Client: The target is the Cryptosporidium general transcription and DNA repair factor IIH subunit TFB5: MVTCQRGLFVQSDPVSLEVIKQMNMSKPFIQYQIDEETVVCSGITSKELETEFFKRLRNAERPKEEMNTN

The starting design is an 85-residue minibinder: SILGKIASIFREIINAYPNSPMEYMQENSLDIIEALKEVVGSEELALRIAAIIVKKMIAGEPKTREESLRVLEEGLKEVAELLNN

Where do they meet?

Consultant: Binder helices 2 and 3 lie against a largely strand-built surface. It includes the target's hydrophobic F9, Y32, I34 and V40, with charged R6 and D35. All structures and binding effects here come from computation, not measurement. Each step is compared with the reference, the best design so far.

Client: Can you tell me how binding shifts, if at all, with S29G?

Consultant: It is predicted to shift downward. Binder S29, in helix 2, hydrogen-bonds to the backbone of target L8 and F9 and rests against F9. With glycine, no reliable pose emerges. Losing the hydroxyl and loosening the backbone could both contribute.

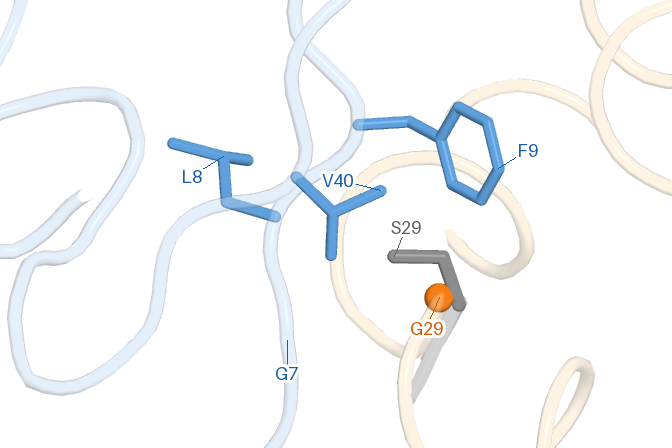
S29G near target G7, L8, F9 and V40, with the old side chain gray, the new one orange and target residues blue. Dashes in these pictures mark polar contacts in a single prediction; a bond that most other predictions lack is treated as absent in the text.

Client: Does E44R reduce binding?

Consultant: No, predicted binding holds. Neither side chain keeps steady contact with the target from this helix 3 position, which probably explains why reversing the charge is tolerated.

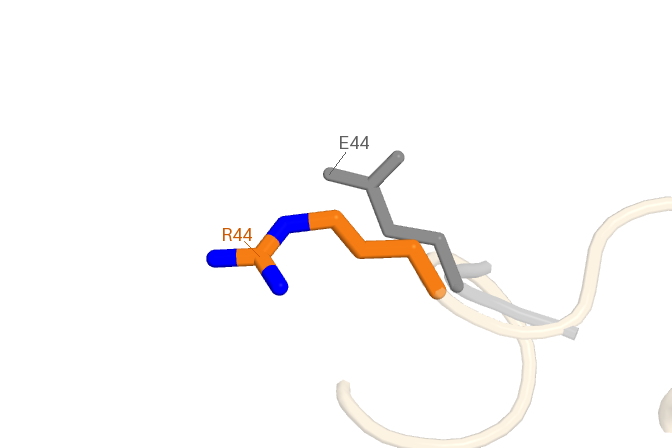
E44R, with no target residue close enough to draw.

Client: What's the binding outcome of E43K?

Consultant: No meaningful shift is expected. In helix 3, glutamate and lysine both hydrogen-bond to target Y32 and lie against it. Tyrosine's hydroxyl can donate or accept a hydrogen bond, so either charge may suit it.

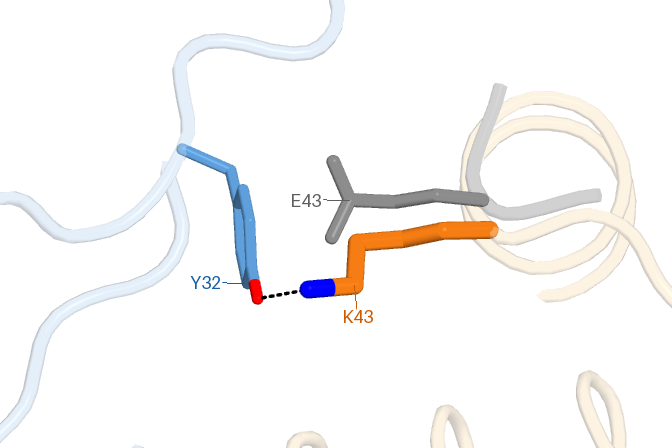
E43K beside target Y32.

Client: Predict the consequence of Q26Y for target engagement.

Consultant: Probably weaker engagement. Binder Q26, in helix 2, forms a backbone-to-backbone hydrogen bond with target F9, and the variant has no dependable pose. Tyrosine has the same backbone, so that bond alone doesn't explain the loss; the ring may be hard to accommodate.

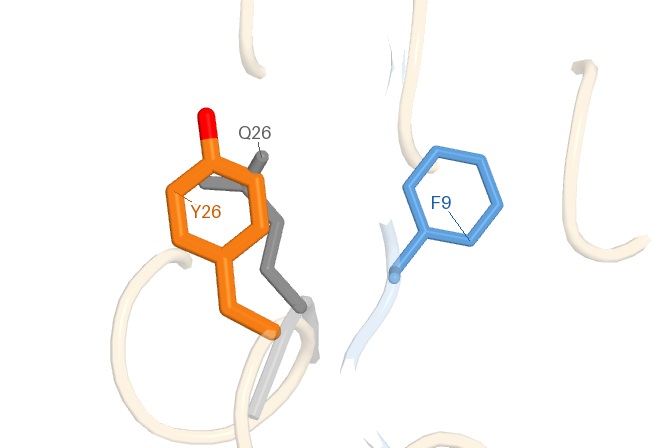
Q26Y beside target F9.

Client: What does K55D do to binding?

Consultant: It greatly weakens predicted binding. From helix 3, K55 forms a salt bridge with target D35, hydrogen-bonds to T38, and leans on F9, Q11 and T38. The variant finds no convincing pose. Aspartate likely lacks the reach for those contacts and repels D35.

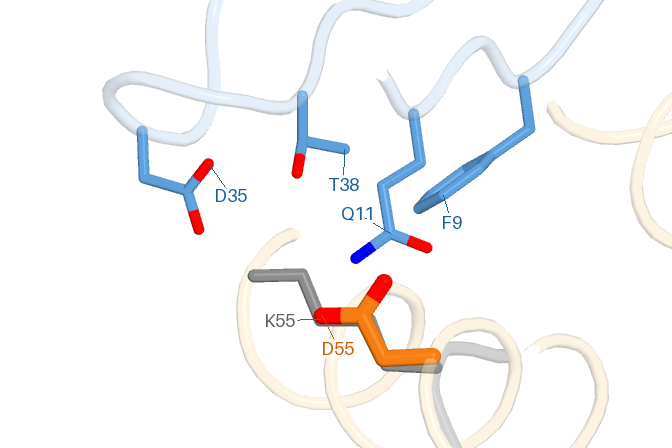
K55D with target F9, Q11, D35 and T38.

Client: How does binding shift, if at all, with E27V?

Consultant: It doesn't shift in the prediction. Binder E27, in helix 2, only grazes target R6, G7, L8 and S46. Valine still brushes R6, G7 and L8, so little seems to be at stake.

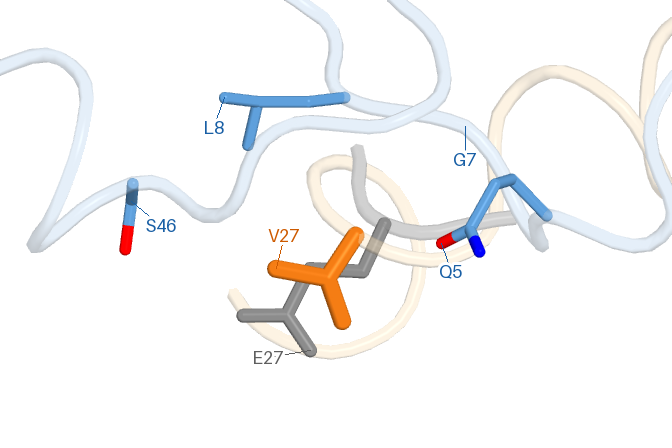
E27V near target Q5, G7, L8 and S46.

Client: Does Y17F reduce binding?

Consultant: No, modelled binding holds. This binder loop position has no lasting target contact with or without the hydroxyl. Elsewhere, binder N28 settles against target R6, to no evident benefit.

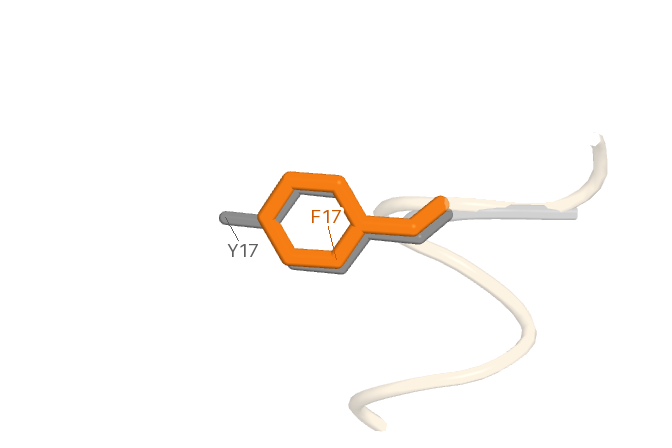
Y17F, with no target residue within drawing range.

Client: What's the outcome of K37Y?

Consultant: No meaningful shift is predicted. Binder K37, in helix 2, only skims target Y32, and tyrosine makes no steady contact, so no aromatic pairing develops. The starting design remains the reference.

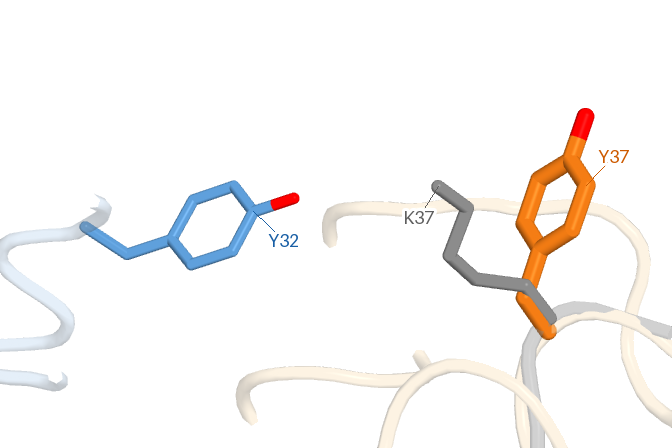
K37Y near target Y32.

Client: Predict what A50L means for engagement.

Consultant: Probably stronger engagement. Alanine at this helix 3 position has no steady target contact, whereas leucine reaches F9, plausibly filling hydrophobic space beside the ring. Binder I33 also gains packing on target Y32, and binder I58 on Q11, although binder N28 loses its backbone bond to G7. A50L enters the reference.

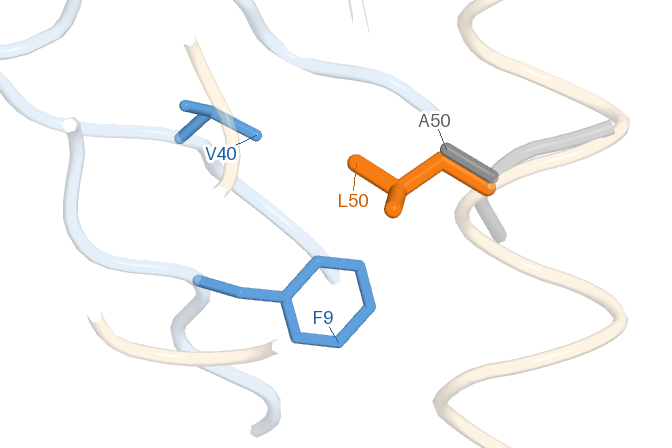
A50L with target F9 and V40.

Client: What does S29R do to binding?

Consultant: It weakens predicted binding sharply. In the reference, S29 hydrogen-bonds to the backbone of target R6 and L8 and sits against F9. Arginine leaves no credible pose, probably because it is too long for a spot so near the target's backbone.

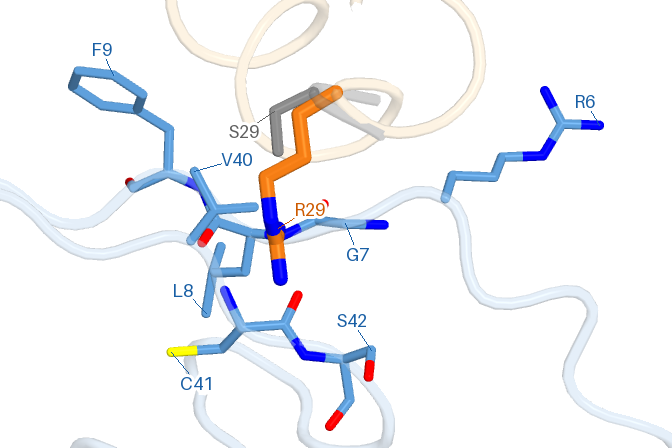
S29R laid onto the earlier design's pose, with target R6, G7, L8, F9, V40, C41 and S42.

Client: Could you tell me how binding shifts with S29W?

Consultant: The prediction shifts far downward, again without a reliable pose. Tryptophan replaces serine's contacts at R6, L8 and F9 with a bulky ring system. Taken with glycine and arginine, this suggests the position needs both small size and a hydrogen-bonding group.

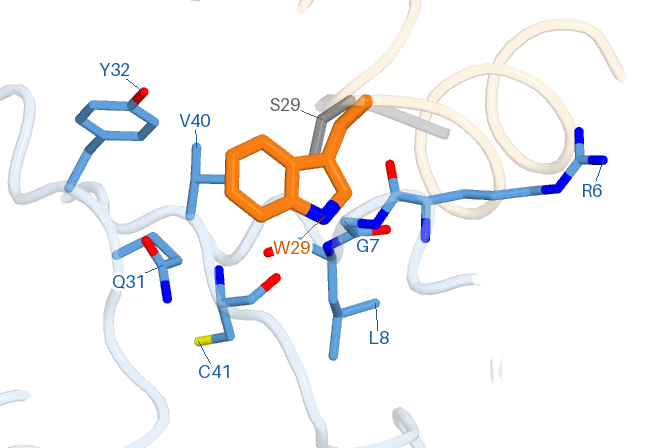
S29W laid onto the earlier design's pose, with target R6, G7, L8, Q31, Y32, V40 and C41.

Client: Does M22R reduce binding?

Consultant: No, it is predicted to increase it. Neither residue at this helix 2 position steadily touches the target. Binder Q26 gains a hydrogen bond to the backbone of target F9, while binder K55 stops packing on Q11. The effect may be indirect, but the contacts don't establish its cause. M22R joins A50L in the reference.

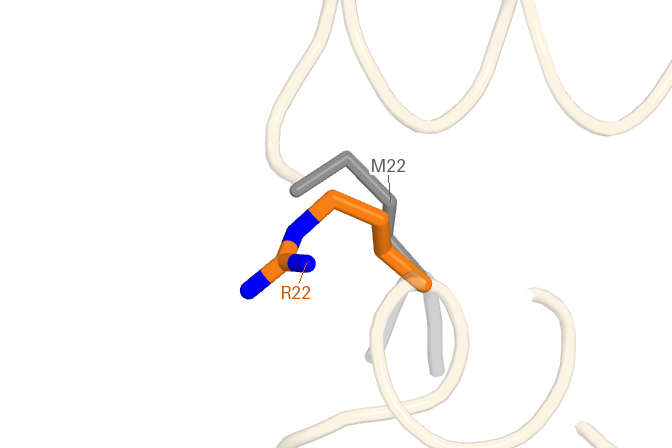
M22R, with no target residue near enough to show.

Client: What's the binding outcome of V71I?

Consultant: No meaningful computed shift. Valine and isoleucine both lack steady target contact here in helix 4. Binder D31 loses its salt bridge to target R6, which hints that this pairing is dispensable.

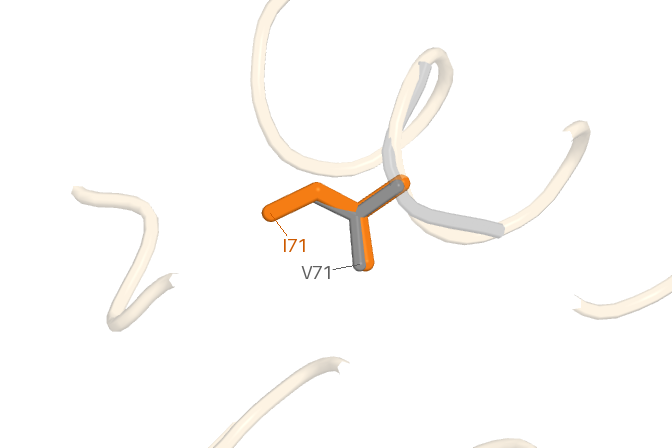
V71I, with no target residue close enough to appear.

Client: Predict the consequence of E27Q.

Consultant: Probably no change in engagement. Where glutamate grazes the target, glutamine makes a backbone-to-backbone bond with R6, but binder N28 stops packing on R6. As with valine, the side chain at 27 seems to matter little.

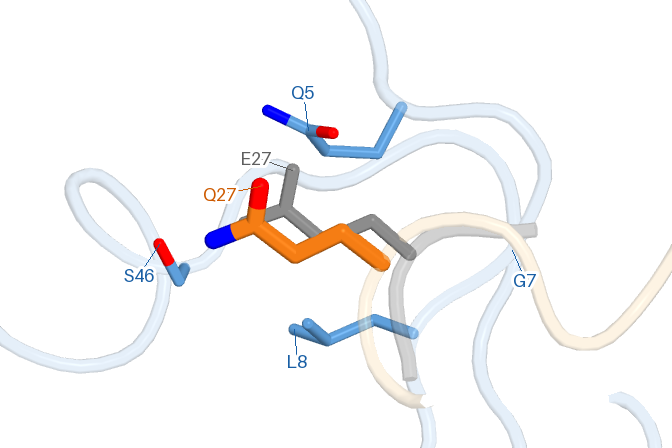
E27Q near target Q5, G7, L8 and S46.

Client: What does D31L do to binding?

Consultant: It strengthens predicted binding. Binder D31, in helix 2, packs against target R6 and forms a salt bridge with it. Leucine gives up the bridge, keeps the packing and adds a backbone-to-backbone bond with R6. It may suit arginine's hydrocarbon stem, and exposed salt bridges often contribute little because water competes for the charges. D31L is carried into the reference.

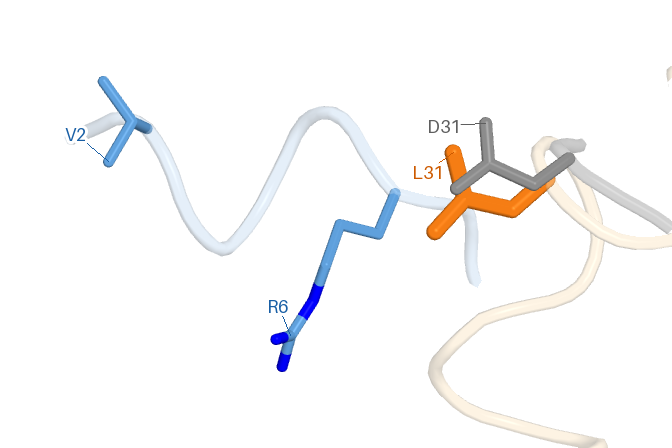
D31L with target V2 and R6.

Client: How does binding shift, if at all, with E43Q?

Consultant: It isn't expected to shift. Glutamine keeps glutamate's hydrogen bond and packing with target Y32. Negative, positive and neutral residues all manage this, so reach and polarity appear more relevant than charge.

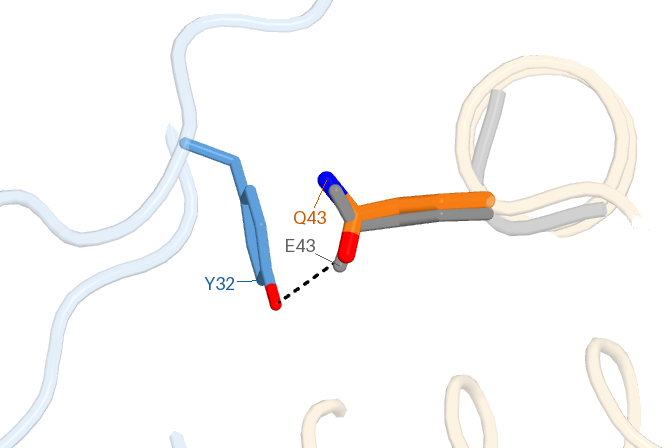
E43Q beside target Y32.

Client: Does N28Q reduce binding?

Consultant: Yes, the prediction says it does. Binder N28, in helix 2, now hydrogen-bonds to target R6 and packs against it; glutamine keeps only the packing. Binder L31 also loses its packing on R6, though binder L30 picks up target Q5. The extra methylene probably misplaces the amide.

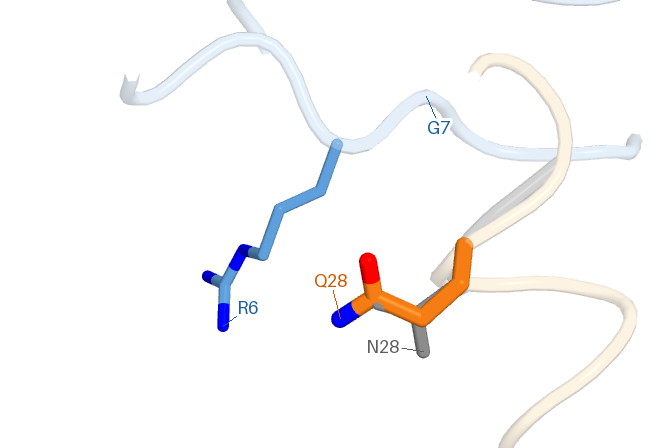
N28Q with target R6 and G7.

Client: What's the outcome of V54F?

Consultant: A large predicted reduction. Valine and phenylalanine both meet target F9 from helix 3, but binder I58 loses its contact with that ring. Binder N28 regains its backbone bond to target G7, and binder K55 its packing on Q11, without making up the loss. The larger side chain likely crowds the space around F9.

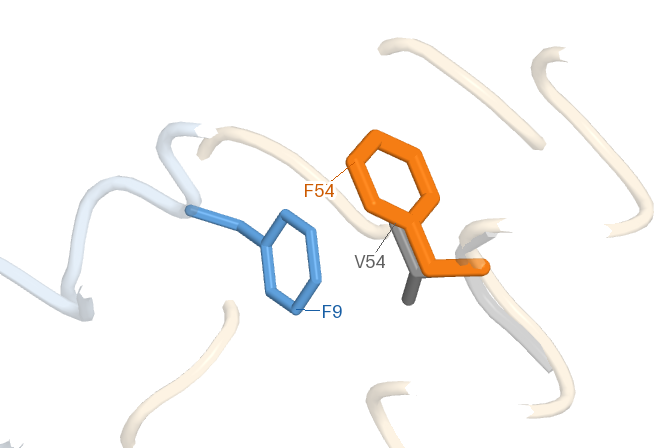
V54F beside target F9.

Client: Predict the effect of I58N on engagement.

Consultant: Probably no change. Binder I58, in helix 3, rests on target F9 and Q11, whereas asparagine hydrogen-bonds to Q11. Binder N28 regains its backbone bond to target G7, while binder Q26 loses its packing and a hydrogen bond at F9. These exchanges may roughly cancel, and the reference keeps isoleucine.

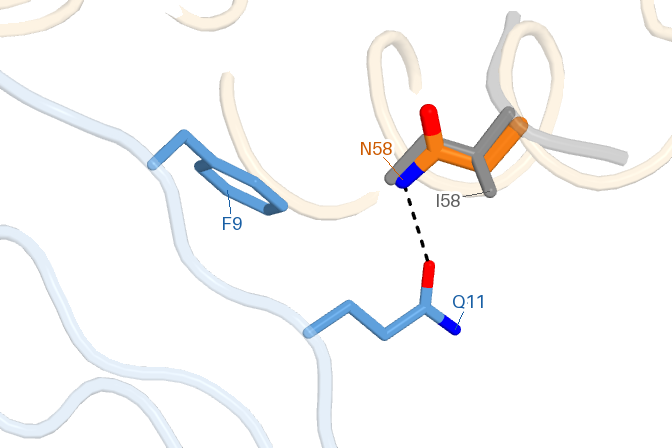
I58N with target F9 and Q11.

Client: Which design comes out best overall?

Consultant: The one carrying M22R+D31L+A50L, which has a confidently modelled interface and far better predicted binding than the start.

Its sequence is: SILGKIASIFREIINAYPNSPREYMQENSLLIIEALKEVVGSEELALRILAIIVKKMIAGEPKTREESLRVLEEGLKEVAELLNN

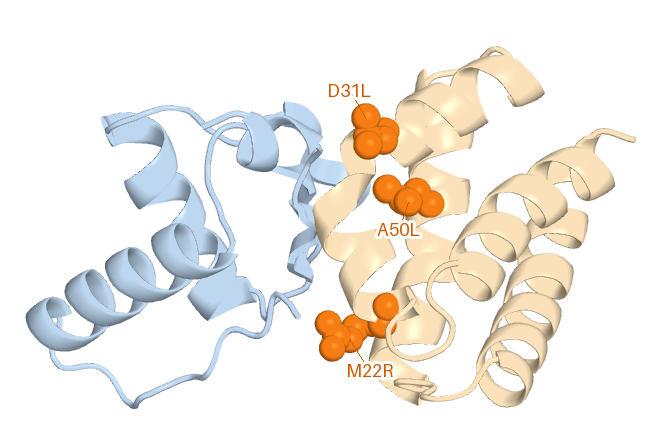
The final complex, target pale blue and binder pale orange, with side chains that differ from the start as orange spheres.

Client: So what does this target want from a binder?

Consultant: The predictions favor a close fit along the target's backbone from R6 to F9. On the binder, that means glutamine at 26, a small hydrogen-bonding serine at 29, and asparagine at 28 and leucine at 31 against R6.

They also favor well-sized aliphatic residues around target F9, particularly leucine at 50 and valine at 54, and lysine at 55 facing target D35. Binder L30, I33, L47 and A51 cover the patch of Y32, I34 and V40, though no substitution tests them. Position 43 accepts long polar side chains of any charge, 58 tolerates isoleucine or asparagine, and arginine at 22 helps without a steady contact.

The changes to avoid, by these predictions, are glycine or bulk at 29, tyrosine at 26, a longer amide at 28, phenylalanine at 54 and aspartate at 55.